Interface mutations in a nanobody designed against a Shewanella acetyltransferase

A protein surface that mixes aromatic and aliphatic side chains with amides and charged groups poses a double problem: a binder has to cover the nonpolar parts while leaving the polar ones either paired or open to water. The site considered here, on a GNAT family N-acetyltransferase from Shewanella, was such a surface, built largely from helices and loops. The binder was a nanobody (VHH) of 119 residues. All structures and binding effects described here were computed, and none was measured.

Target sequence: MLTLIPYQKAYAQDVANLCHLAIQSISEAIYSADEKFAWSFAPRSPYHWHKRLSKSQAWLVVDSAKSISGKPVCCGVINVETRFDSQGYIDSLYVAPNYQKRGIAKQLYQALELWARQQKFAELTVDASKVSKPLFEAQGFKLRHRSYQEKRGVIIMGYYMNKPLS

Starting nanobody: EVQLVESGGGVVQPGGSLRLSCAASGFTLSKYFMYWYRQAAGIERELIASIGTAGTTQYVDSVKGRFTISRDNSENTMYLQMNSLRAEDTGLYYCATLMLLEGVYFWVWGQGTLVTVSS

Residues are numbered sequentially along each chain, without an antibody numbering scheme, and all mutations were in the nanobody. Each design was made from and compared with the parent, meaning the best design up to that point, initially the starting nanobody.

The first design carried G52D in CDR2 and was predicted to bind far more weakly than the parent. The glycine had only grazed target F37, and with aspartate the nanobody could not be placed on the target with confidence. There may have been no room for a side chain so near the ring, or the loop may have needed the backbone freedom of glycine. G52 was retained.

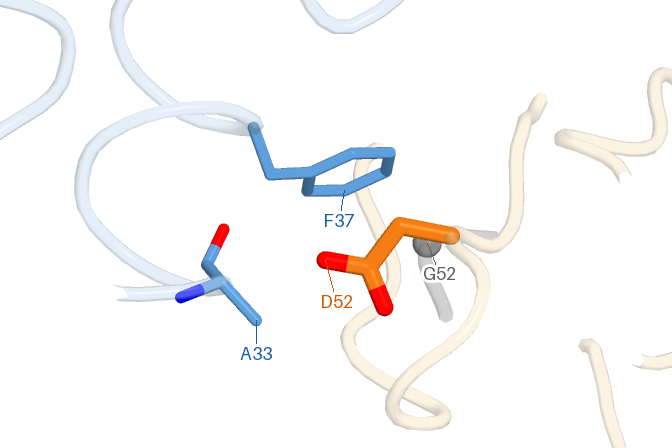
The G52D site is shown with target A33 and F37, with the old side chain in gray, the new one in orange and target residues in blue, as in all close-ups. The close-ups each come from a single predicted structure, whose polar contacts are dashed; the text follows the consensus of the predictions, so the two can differ.

With F33T in place in CDR1, predicted binding was far weaker than for the parent. The phenylalanine had rested against target H20, Q24 and F37, whereas the threonine variant gave no reliable binding geometry. A short, branched, polar side chain probably could not span the surface that the ring had covered, and the mutation was dropped.

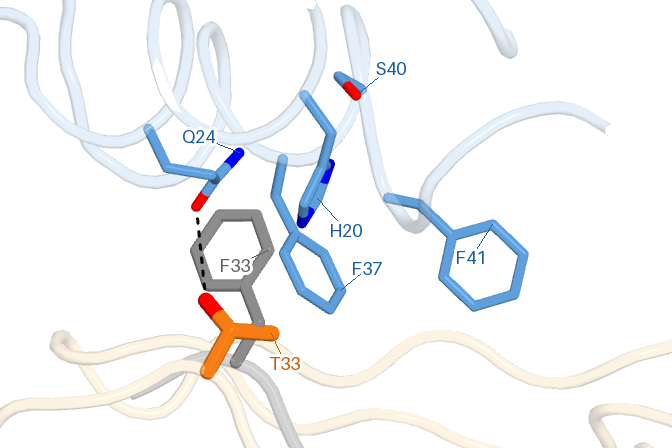
The F33T site is shown with target H20, Q24, F37, S40 and F41.

The Q58L variant, altered in CDR2, was predicted to bind about as well as the parent. Glutamine had lain against target F37 and F41, and leucine kept both contacts while also reaching R152. A nonpolar side chain is a natural partner for two phenyl rings, but greater hydrophobicity alone appeared to offer little here. The parent was unchanged.

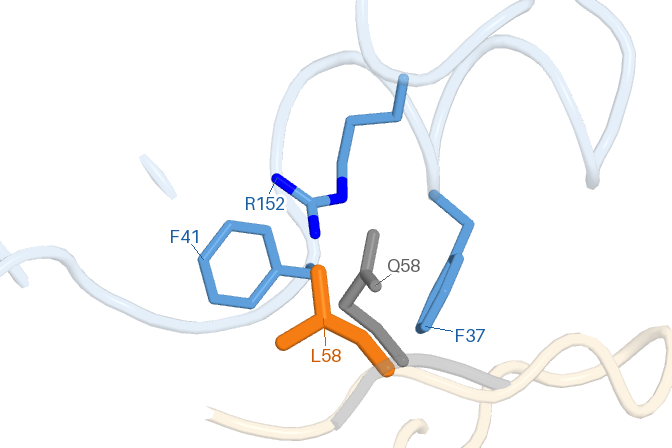
The Q58L site is shown with target F37, F41 and R152.

When Y32T+T57M was introduced into the parent, predicted binding declined. Position 32 in CDR1 made no consistent target contact as either residue, and position 57 in CDR2 only brushed target F37 before and after. The contacts therefore did not explain the loss, which could not be assigned to either mutation. Both were discarded.

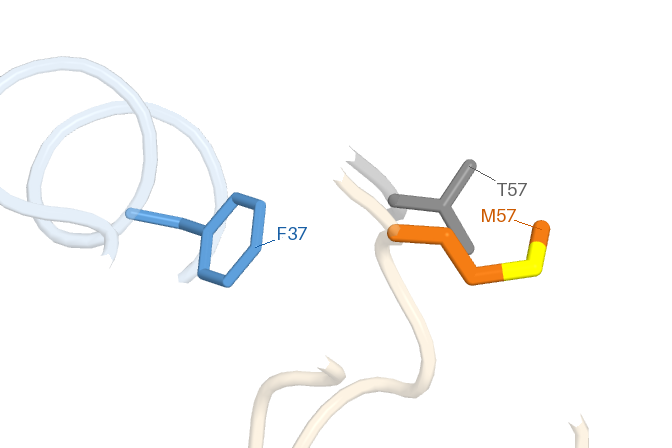
The T57M site is shown with target F37.

The affinity of the Y35M variant was estimated to be higher than that of the parent. This CDR1 tyrosine had hydrogen-bonded to target H20 and leaned on A42 and P43. Methionine gave up the hydrogen bond but kept both nonpolar contacts, and nanobody F33 gained a contact with target K36. The flexible thioether may have fitted the alanine and proline more easily than a rigid ring, and a hydrogen bond can be worth little once the cost of shedding water is paid. This design became the parent.

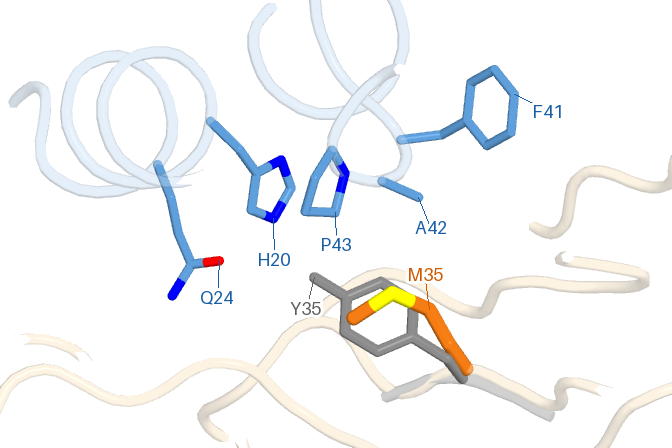
The Y35M site is shown with target H20, Q24, F41, A42 and P43.

Set against this new parent, the F33Y+Q58Y variant was predicted to bind more tightly. Y33 preserved the ring contacts with target H20, Q24, F37 and F41, lost that with K36, and added a hydrogen bond to the backbone of F37. Y58 met target F37, F41 and R152, as glutamine had in this parent, while nanobody S50 ceased to pack against target F41. Either the added hydrogen bond or the broader aromatic face at position 58 could have accounted for the gain, since the two were not separated. Both mutations were carried forward.

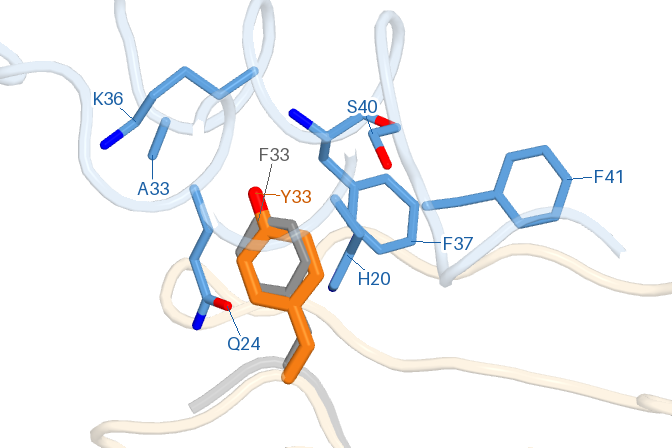
The F33Y site is shown with target H20, Q24, K36, F37, F41 and their neighbors.

With G52E in place, binding was computed to be far weaker than for the parent. The light touch of glycine on target F37 gave way to a complex that could not be modelled confidently. Glutamate's extra methylene thus offered no remedy over aspartate. Because both replacements were acidic, the effect of charge could not be distinguished from that of bulk or backbone restriction. Glycine was again kept.

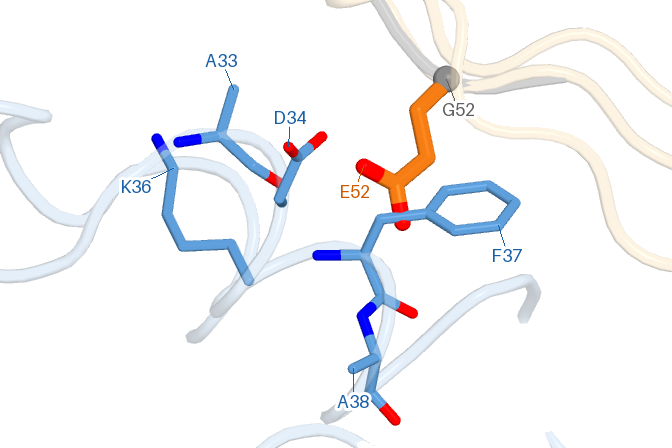
The G52E variant is overlaid on the parent's pose, with target A33, D34, K36, F37 and A38.

The L100I variant, altered in CDR3, was expected to bind about as well as the parent. Both isomers sat against target P97 and N98, although nanobody Y105 lost its contact with target D14. The position seemed indifferent to where the side chain branched, and leucine stayed.

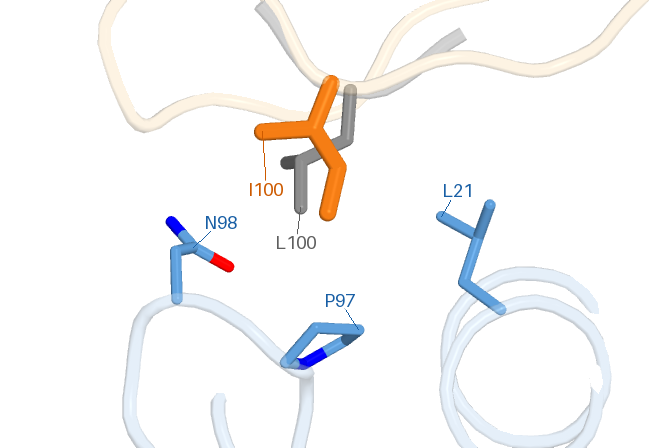
The L100I site is shown with target L21, P97 and N98.

When Y58F+L100V was introduced, predicted binding held steady. F58 covered target F37, F41 and R152 just as tyrosine had, while the shorter V100 exchanged target P97 and N98 for L21. Unless the two effects cancelled, neither the hydroxyl at position 58 nor the exact partners of position 100 mattered much. The pair was not adopted.

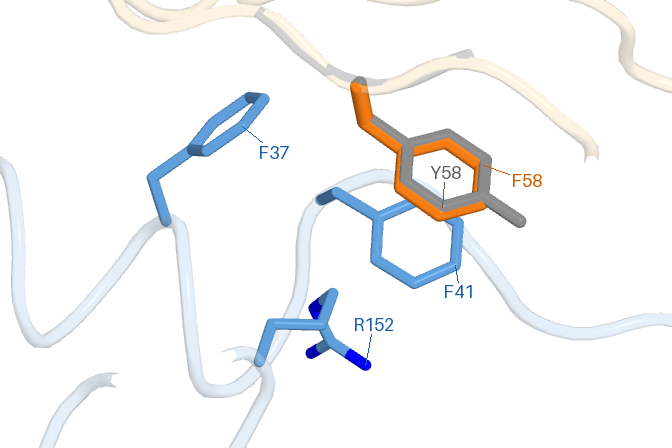
The Y58F site is shown with target F37, F41 and R152.

The affinity of the Y33S variant was estimated to be far lower than that of the parent. Serine barely reached target Q24 and F37, forfeiting the ring's packing against H20, Q24, F37 and F41 as well as the hydrogen bond to the F37 backbone. A contact gained between nanobody M35 and target P43 did not compensate. Together with F33T, this suggested that a hydroxyl on a small side chain was no substitute for the ring, and Y33 was retained.

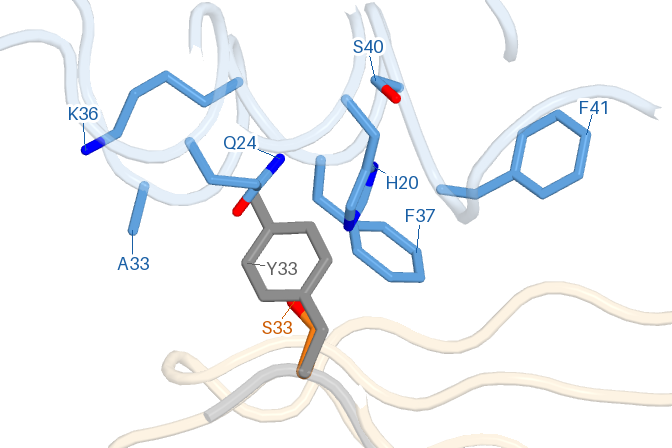
The Y33S site is shown with target H20, Q24, F37, F41 and their neighbors.

Compared with the parent, the Y105D variant was predicted to bind about equally well. The CDR3 tyrosine had lain across target D14, N17 and L21. Aspartate hydrogen-bonded to N17 and still touched L21, while nanobody L100 lost its contact with target N98. The new polar interaction may have offset the lost surface, so a ring did not appear essential here. The parent remained as it was.

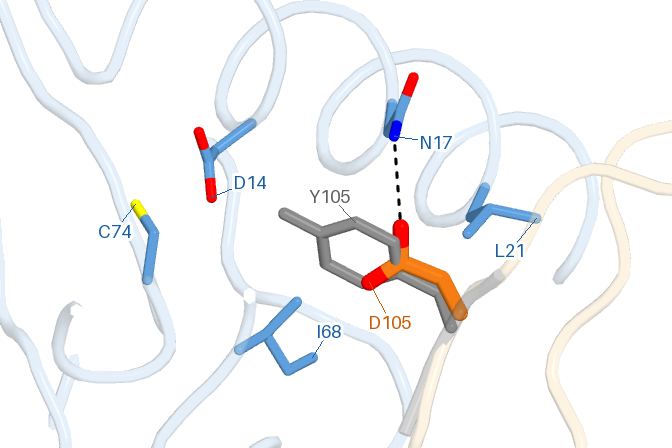
The Y105D site is shown with target D14, N17, L21, I68 and C74.

With L100H+G103W in place in CDR3, modelled binding was about the same as for the parent. H100 kept the contacts with target P97 and N98 and added L21. W103 traded the glycine's backbone hydrogen bond to target N98 for packing against K66, I68, V73 and Y99, and the backbone of nanobody E102 took up a hydrogen bond to N98. The wider footprint brought no clear benefit, perhaps because the loop paid a price to accommodate the indole. Neither mutation was kept.

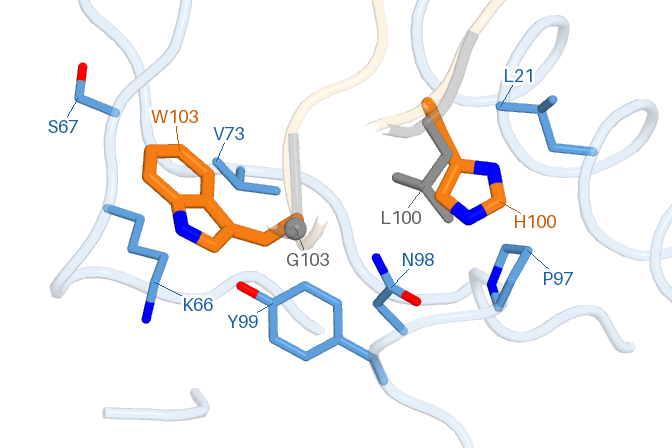
The L100H and G103W sites are shown with target L21, K66, S67, V73, P97, N98 and Y99.

The T56Q variant, altered in CDR2, was predicted to bind better than the parent. Threonine had hydrogen-bonded to target D34 and touched F37. Glutamine preserved both interactions, packed against A33 and D34, and formed a further hydrogen bond to the backbone of A33. Its longer side chain probably carried the amide to a partner that threonine could not reach. This design became the parent.

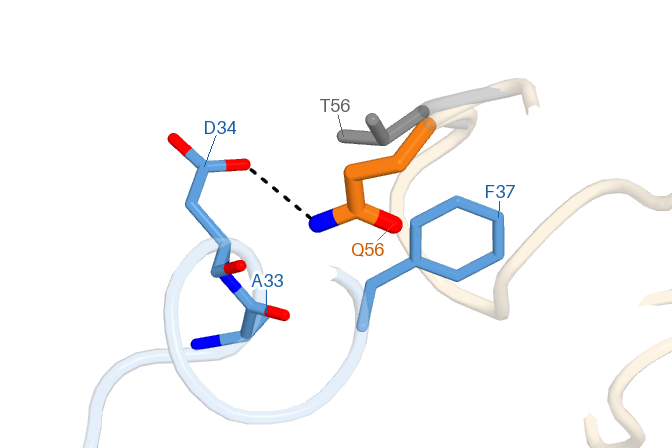
The T56Q site is shown with target A33, D34 and F37.

When Y58F alone was introduced into that parent, predicted binding was essentially unchanged. Either ring lay against target F37, F41 and R152. With no second mutation to mask an effect, this supported the inference that the hydroxyl contributed little. Tyrosine was left in place.

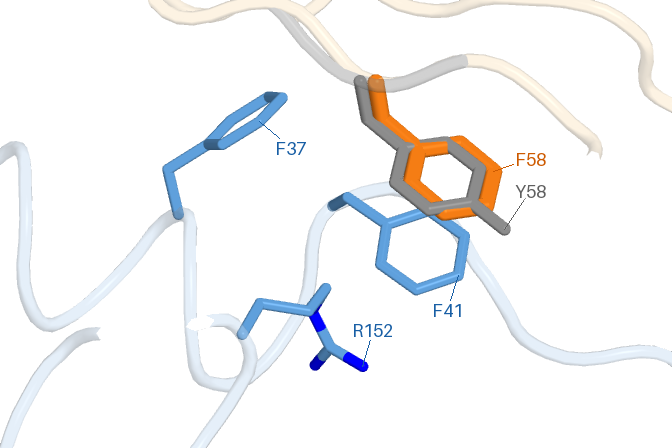
The Y58F mutation is shown beside target F37, F41 and R152.

The affinity of the Y105I+F106V variant, altered in CDR3, was estimated to be higher than that of the parent. In this parent, Y105 had touched target N17, L18 and L21 and hydrogen-bonded to the backbone of C74, whereas I105 engaged only L18 and L21. F106 had made no lasting target contact, V106 just grazed target I68, and nanobody L100 lost its contact with target P97. A compact aliphatic group may have nested well against the two leucines, or the smaller residue at 106 may have let the loop settle, but the contacts did not decide between these explanations. Both mutations were kept.

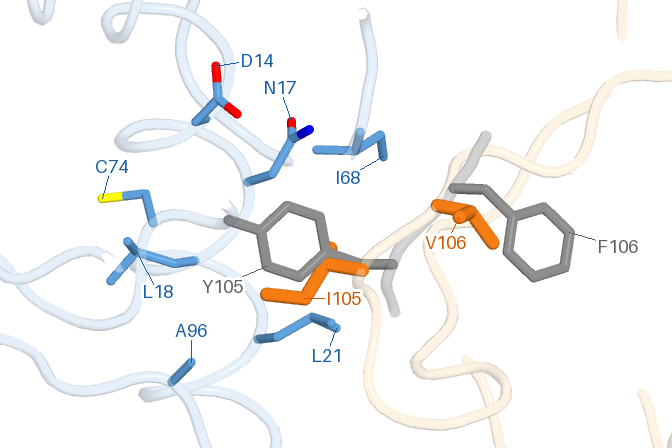
The Y105I and F106V sites are shown with target D14, N17, L18, L21, I68, C74 and A96.

The best design overall therefore carried F33Y+Y35M+T56Q+Q58Y+Y105I+F106V. It was predicted to bind far better than the starting nanobody, and its interface was modelled with confidence.

Final nanobody: EVQLVESGGGVVQPGGSLRLSCAASGFTLSKYYMMWYRQAAGIERELIASIGTAGQTYYVDSVKGRFTISRDNSENTMYLQMNSLRAEDTGLYYCATLMLLEGVIVWVWGQGTLVTVSS

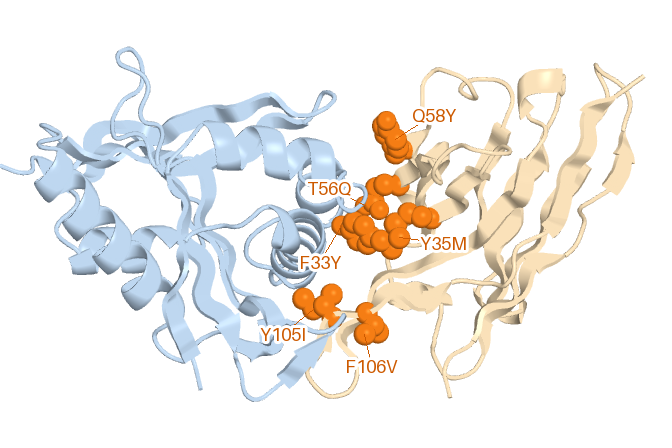
The whole final complex is shown with the target in pale blue, the nanobody in pale orange and the side chains that differ from the start as orange spheres.

Taken together, the predictions favored a binder organized around target F37 and F41. They called for an aromatic ring at nanobody position 33, where tyrosine also bonded to the target backbone, and for keeping glycine at 52. They preferred methionine to tyrosine at 35, beside target A42, and glutamine to threonine at 56, within reach of target A33 and D34. Tyrosine and phenylalanine served about equally at 58. Nanobody L47 and S50, which were never varied, completed the contacts with target F41.

In CDR3, the predictions favored the aliphatic pair I105 and V106, with I105 against target L18 and L21, while position 100 tolerated several side chains. Nanobody L98, V104 and W107 supplied further contacts whose importance was untested, and the backbone of G103 bonded to target N98. The changes to avoid were chiefly small polar residues at 33 and acidic residues at 52, followed by the Y32T+T57M combination. Added contacts did not by themselves raise predicted affinity, which appeared to depend more on how well each side chain fitted its part of the surface.